Sequence changes in a minibinder against an archaeal MoaD/ThiS family protein

The target was a MoaD/ThiS family protein from Archaea. Its site was a patch of beta sheet with the surrounding loops and the edge of a helix. All structures here were computed, and the outcomes reflect predictions about the interface rather than measured affinities.

Target sequence: MKVRIEFYATLREKYGKSIEVECDSTLRGAFMAAAEKLGKDFLKEVFDERGNFRDDRIITVNGRNIKDEMIEKLSENARIAVFPPVAGG

Starting binder, a 70-residue helical design: PSKQEITAAVERAVREFLKQQGDRPVDDSDLFHYVMESLDDSGLLMDFLDYFSESEMDKLVLAFKKKLQQ

Folding the sequences together gives this model.
Amino acid sequence: MKVRIEFYATLREKYGKSIEVECDSTLRGAFMAAAEKLGKDFLKEVFDERGNFRDDRIITVNGRNIKDEMIEKLSENARIAVFPPVAGG
Amino acid sequence: PSKQEITAAVERAVREFLKQQGDRPVDDSDLFHYVMESLDDSGLLMDFLDYFSESEMDKLVLAFKKKLQQ
């Protein structure tokens, strides 16, 4: 299926405004497909060393934060947003 | 920028998107992304993320949608 991953702030400068990827219906699959286009270092933006989604990053699917909503399956043309980490005090 | 200035920018972006949609159904995903892009283009996005928690981002956008569609 085709989904769109959109980047904001410093990530937009690094990876561009957005990419479209063909993937299975999973968020993990979408990020794996994105890494094929952007390079393996992209995976460090979204996964921790254990392979889980980073909890210090804001990641949304169709405007819903993945921490607040269980995403079992992506829809066709889903819009995923990735934001850089916020500087903490 | 103040929290009030950031909040006003969010409301303005929501208002602009709703105006552009006219009578068409408003897709919440498209609205969210429009607002985030608007904040980024204005240089306000990182300040927004600093002022508002992750759980507040979509709630604020949807609150203005509901307010402005009344």
């Amino acid at each position: 299926m085709k989904v769109r991953i959109e980047f904001y702030a410093t990530l937009r400068e690094k990876y561009g405004k957005s990419i479209e990827v063909e993937c299975d219906s999973t968020l993990r699959g979408a990020f794996m497909a994105a890494a094929e286009k952007l390079g393996k270092d992209f995976l460090k933006e979204v996964f921790d060393e254990r392979g889980n989604f980073r909890d210090d990053r804001i990641i949304t699917v169709n405007g819903r934060n993945i921490k607040d909503e269980m995403i079992e399956k992506l829809s066709e043309n889903a819009r995923i947003a990735v934001f850089p980490p916020v500087a903490g005090g | 920028p103040s929290k009030q200035e950031i909040t006003a920018a969010v409301e303005r972006a929501v208002r602009e998107f709703l105006k552009q949609q006219g009578d068409r159904p408003v897709d919440d995903s498209d609205l969210f992304h429009y607002v985030m892009e608007s904040l980024d283009d204005s240089g306000l996005l990182m300040d927004f993320l600093d002022y508002f928690s992750e759980s507040e981002m979509d709630k604020l956008v949807l609150a203005f949608k509901k307010k402005l569609q009344q």

Each variant was made from the best design so far, called the reference, and compared with it. Mutations always refer to the binder, and they were carried forward only where stated.

Variant His33Glu/Glu54Gly had far lower predicted affinity than the reference. Binder His33 had hydrogen-bonded to target Glu6 and Tyr8, and binder Glu54 had paired with target Lys67. No reliable complex emerged. A carboxylate beside target Glu6 may have been repelled, but this pair could not separate the two mutations.

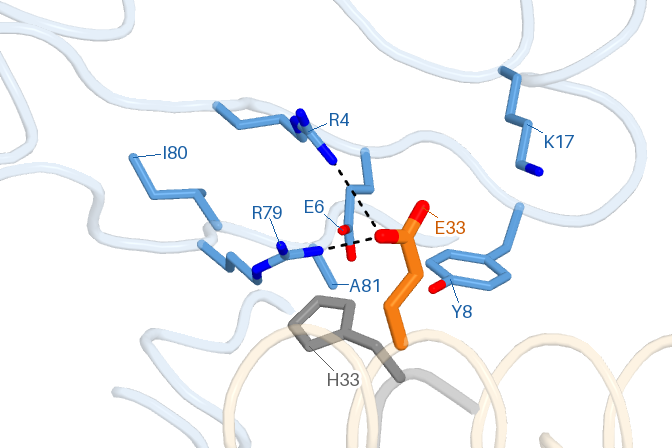
His33Glu near target Glu6, Tyr8 and Arg79, with the old side chain gray, the new one orange and target residues blue. These views use one predicted model apiece and draw its polar contacts as dashes; the discussion ignores those that don't recur across predictions.

Next came Glu37Arg, predicted to make a much looser binder. The glutamate, in helix 2, had formed a salt bridge with target Lys17. The variant could not be placed with confidence, plausibly because arginine put positive charge near target Lys17 and Arg12.

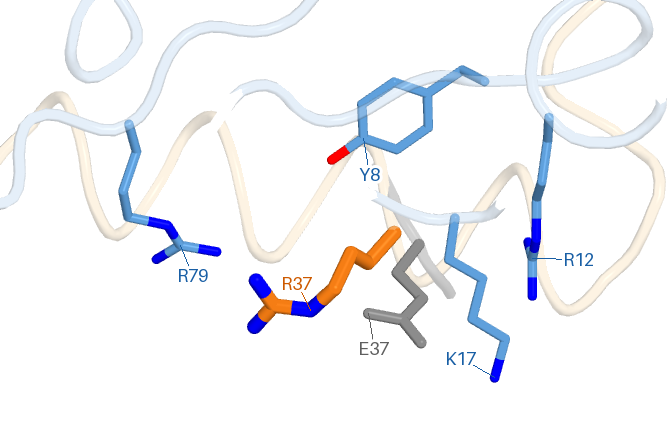
Glu37Arg with target Tyr8, Arg12 and Lys17.

With Asp58Tyr in place, modelled binding was about the same as for the reference. This helix 4 position traded a salt bridge with target Arg64 for packing against Gly63 and Arg64, while binder Leu49 picked up target Ile58. The gains apparently balanced the loss, and the reference was unchanged.

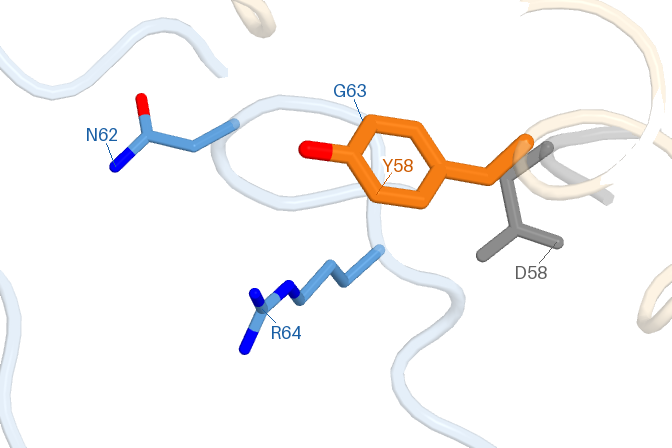
Asp58Tyr beside target Asn62, Gly63 and Arg64.

Variant Asp50Lys/Asp58Phe had higher predicted affinity and became the reference. Like tyrosine, phenylalanine replaced the salt bridge with packing against target Gly63 and Arg64. Binder position 50, in helix 3, only grazed the target before and after. Binder Phe32 lost target Phe83, and binder Glu54 went from hydrogen bonding to packing with target Asn65. These contacts did not reveal which mutation helped.

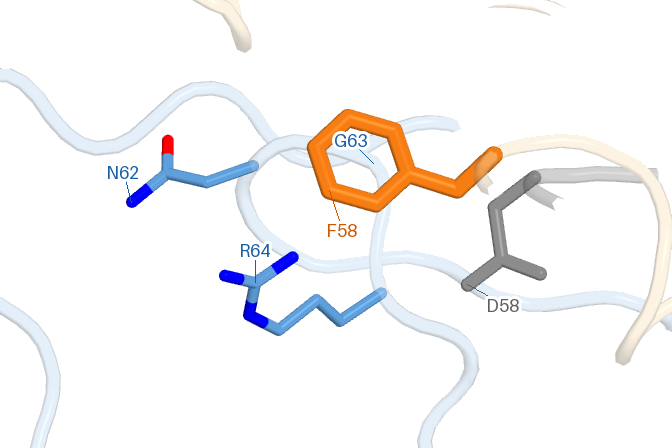
Asp58Phe beside target Asn62, Gly63 and Arg64.

Asp30Trp/Met36Leu was evaluated next and was expected to bind far more loosely. In helix 2, Asp30 had paired with target Arg79, and Met36 had rested on target Tyr8 and Phe83. No dependable pose remained. The lost charge, the added bulk or leucine's shorter reach could each have contributed.

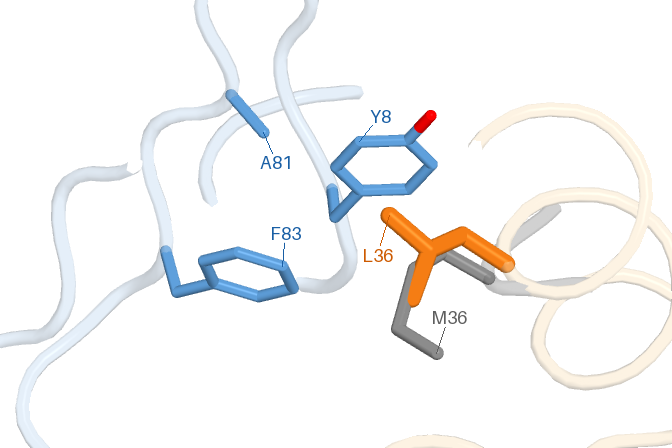
Met36Leu with target Tyr8, Ala81 and Phe83.

With Glu37Asp/Phe58Leu, predicted binding was stronger, and both mutations entered the reference. The shorter acid switched its salt bridge from target Lys17 to Arg12, which lost its pairing with binder Asp41. Leucine kept contact with target Gly63 but let go of Arg64. The rearranged charges may have suited the site better, though neither mutation was tested alone.

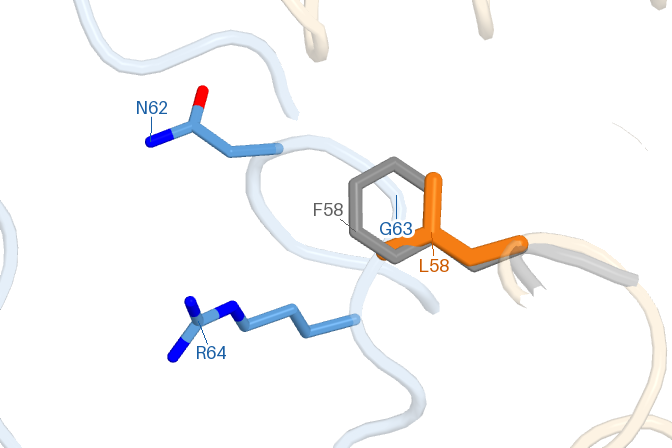
Phe58Leu beside target Asn62, Gly63 and Arg64.

Variant Glu54Lys/Leu58Ile had lower computed affinity. Lysine, in the loop before helix 4, still lay against target Ile58 and Asn65, but the salt bridge to Lys67 was gone. Isoleucine touched target Gly63 as leucine had. Binder Phe32 and Met46 lost target Thr60 and Ala9, respectively, while binder Leu49 gained target Ile58. Either the charge reversal or beta branching within a helix might have been responsible.

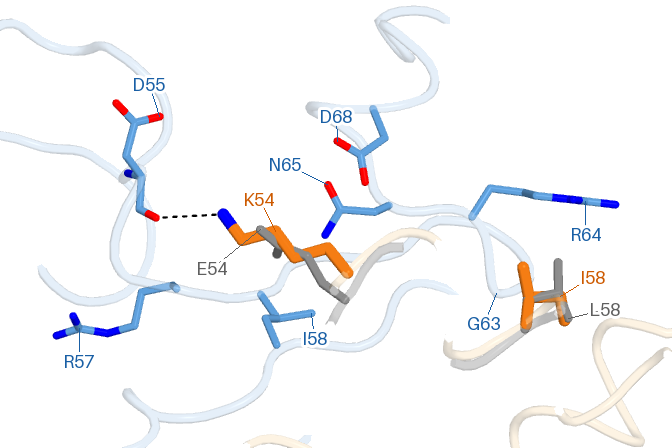
Glu54Lys/Leu58Ile with target Ile58, Gly63, Arg64 and Asn65.

The next mutation, His33Trp, gave a far looser binder in the prediction. Histidine had fitted against target Glu6, Arg79 and Ala81 while hydrogen-bonding to Glu6 and Tyr8. Tryptophan yielded no convincing complex, probably because its larger ring could reproduce neither that fit nor both bonds.

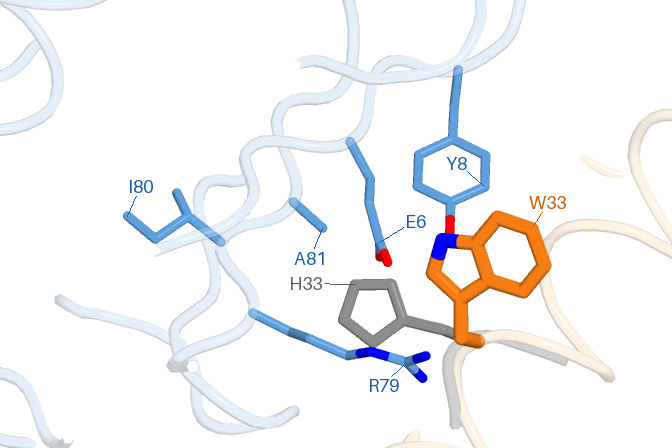
His33Trp among target Glu6, Tyr8, Arg79 and Ala81.

With Asp40Asn/Leu58Arg in place, modelled binding was much weaker. Binder Asp40, in helix 2, had touched target Tyr8, hydrogen-bonded to the Ala9 backbone and paired with Arg12. The variant's placement was uncertain. Asparagine could not keep that salt bridge, and arginine may have been unwelcome near target Arg64.

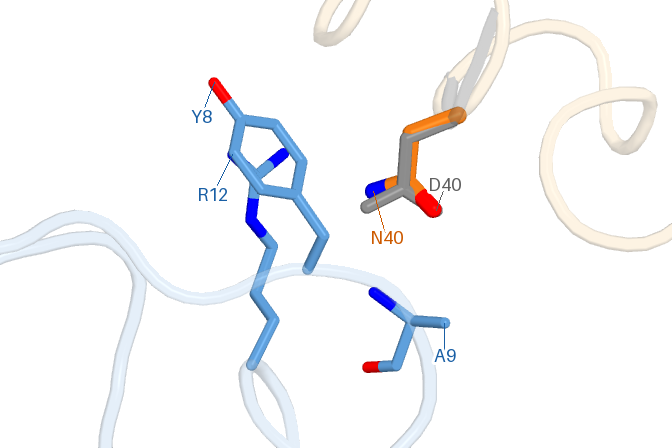
Asp40Asn, overlaid on the earlier design's pose, with target Tyr8, Ala9 and Arg12.

Variant Asp40Tyr/Asp41Lys had far lower predicted affinity. It removed two acids near target Arg12, although only binder Asp40 had been closely engaged there. No trustworthy pose was found. Losing that salt bridge while adding a positive charge nearby was a likely cause.

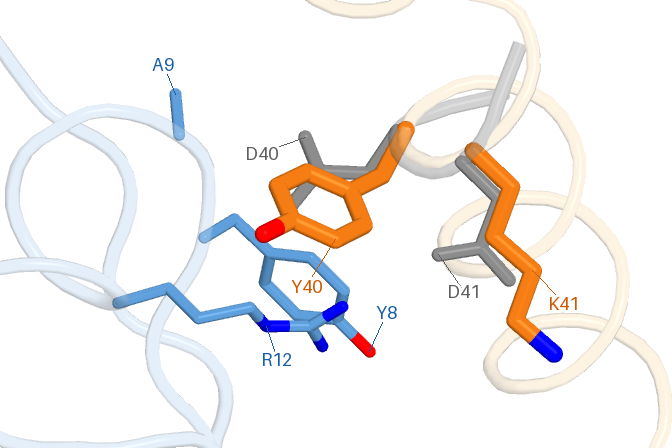
Asp40Tyr/Asp41Lys, overlaid on the earlier design's pose, with target Tyr8, Ala9 and Arg12.

Then came Leu45Phe/Leu58Lys, computed to be a much looser binder. Leu45, in helix 3, had nestled against target Tyr8 and Phe83, and the variant had no well-defined binding mode. Phenylalanine may have crowded those rings, or lysine may have been repelled by target Arg64.

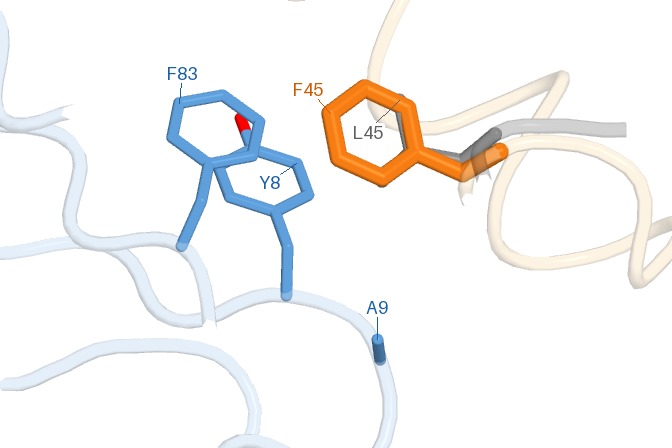
Leu45Phe with target Tyr8, Ala9 and Phe83.

With Asp40Tyr/Met57Ser, binding was expected to be far weaker. Besides removing the acid that engaged target Ala9 and Arg12, this pair shortened a helix 4 side chain that had covered target Phe83. No reliable complex resulted, and either loss could have accounted for that.

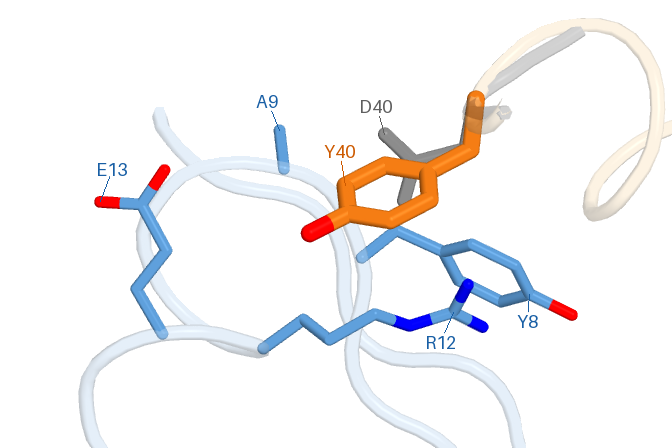
Asp40Tyr, overlaid on the earlier design's pose, with target Tyr8, Ala9, Arg12 and Glu13.

Variant Asp30Glu/Leu58Glu had much lower modelled affinity. Despite keeping its charge, binder position 30 lost its salt bridge and only brushed target Arg79. Binder Glu58 lay against target Gly63 and Arg64, and binder Glu54 regained its hydrogen bond to target Asn65. The length of the acid at position 30 may have mattered, though the loss of leucine could also have hurt.

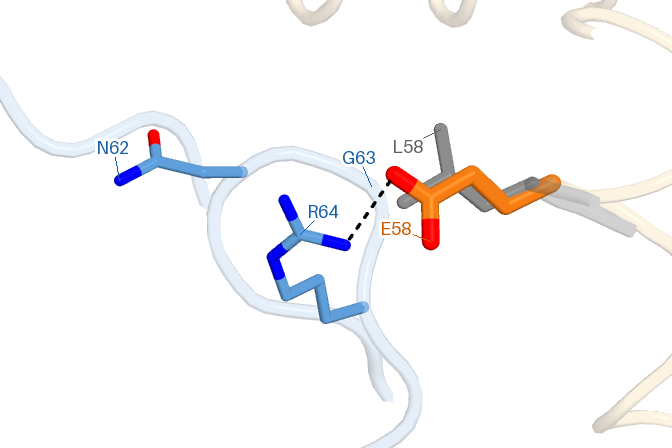
Leu58Glu beside target Asn62, Gly63 and Arg64.

Glu54Gly was evaluated alone, gave a tighter predicted binder and joined the reference. Glycine gave up the salt bridge with target Lys67 and most of the contact with Ile58 and Asn65, and binder Phe32 lost target Thr60. However, binder Ser55 gained a hydrogen bond to target Asp68, perhaps because a more flexible loop let it approach. This result also pointed to His33Glu as the problem in the first variant, although the background differed.

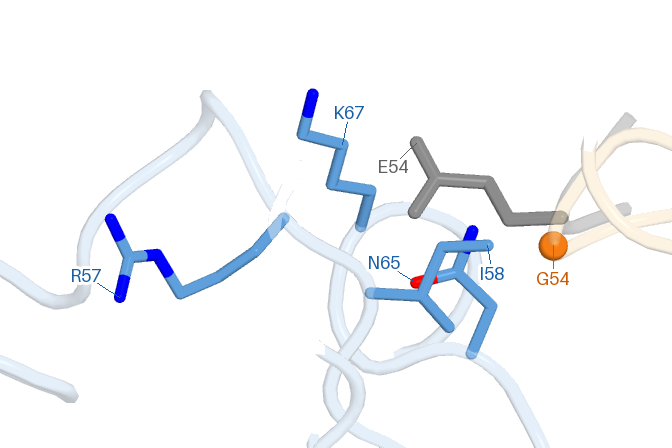
Glu54Gly with target Ile58, Asn65 and Lys67.

With Leu49His in place, computed binding was weaker. This helix 3 position kept its contacts with target Phe83 and Val86 and added Ile58. Touching more of the target was not enough, presumably because burying a polar ring among hydrophobic side chains carried a cost.

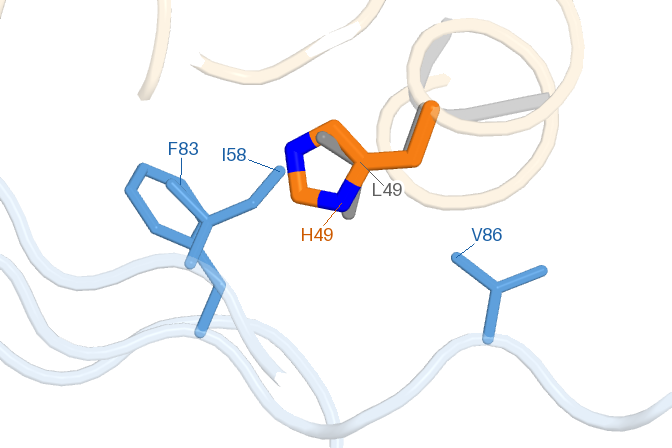
Leu49His among target Ile58, Phe83 and Val86.

Variant Gly54His/Leu58Thr had far lower predicted affinity. Histidine lay against target Ile58 and Asn65 and hydrogen-bonded to Asp68, which lost its bond to binder Ser55. Threonine replaced leucine's packing with a hydrogen bond to the backbone of target Gly63. The contacts alone did not explain so large a drop, though reduced loop freedom or threonine's low helix propensity may have contributed.

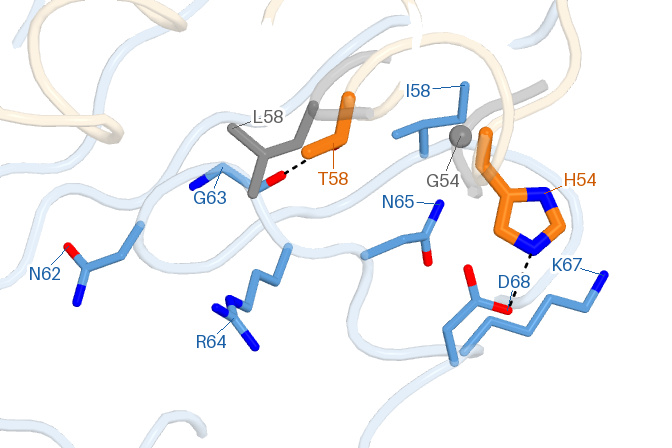
Gly54His/Leu58Thr with target Ile58, Gly63, Asn65 and Asp68.

For Met36Phe/Met57Leu, the prediction was a much looser binder. Both methionines had touched target Phe83, with binder Met36 also reaching target Tyr8 and binder Met57 reaching target Ile58. The variant could not be positioned reliably. Stiffer replacements may have been unable to mould to this surface.

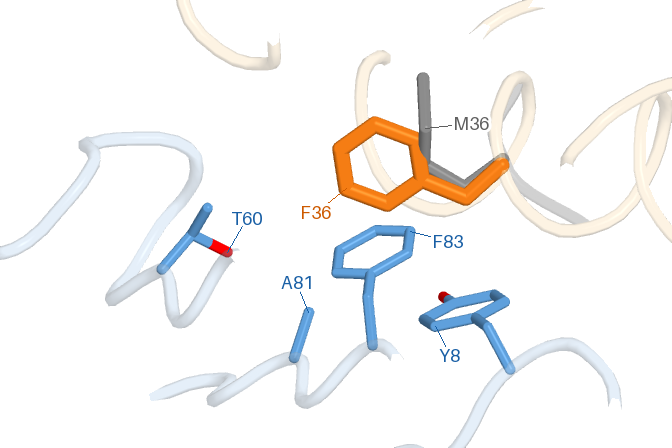
Met36Phe with target Tyr8, Thr60, Ala81 and Phe83.

The best design overall carried Glu37Asp/Asp50Lys/Glu54Gly/Asp58Leu relative to the start. It was predicted to bind far better than the starting binder, with a confidently modelled interface.

Final sequence: PSKQEITAAVERAVREFLKQQGDRPVDDSDLFHYVMDSLDDSGLLMDFLKYFSGSEMLKLVLAFKKKLQQ

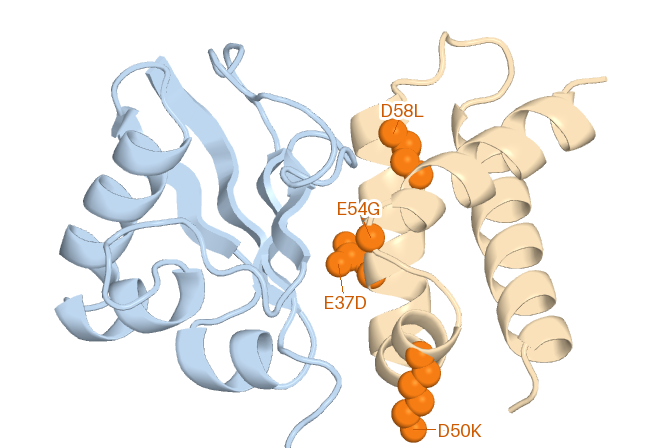
The final complex, with the target pale blue, the binder pale orange and side chains that differ from the start as orange spheres.

Overall, the predictions favored a binder that covered target Tyr8, Phe83 and their hydrophobic neighbours with nonaromatic, nonpolar side chains, here Met36, Leu45, Met46, Leu49 and Met57. Along helix 2 they favored precisely sized polar partners: Asp30 for target Arg79, His33 for target Glu6 and Tyr8, and Asp37 and Asp40 for target Arg12. Near helix 4 they preferred glycine at binder position 54, with Ser55 reaching target Asp68, and accepted leucine or an aromatic ring at binder position 58 against target Gly63.

The clearest things to avoid, each predicted to weaken binding on its own, were tryptophan at binder position 33, arginine at 37 and histidine at 49. The predictions also disfavored replacing Asp30, Asp40, Met36, Leu45 or Met57, and swapping Leu58 for a charged or beta-branched residue. That evidence came from paired mutations, so each one's share remained uncertain.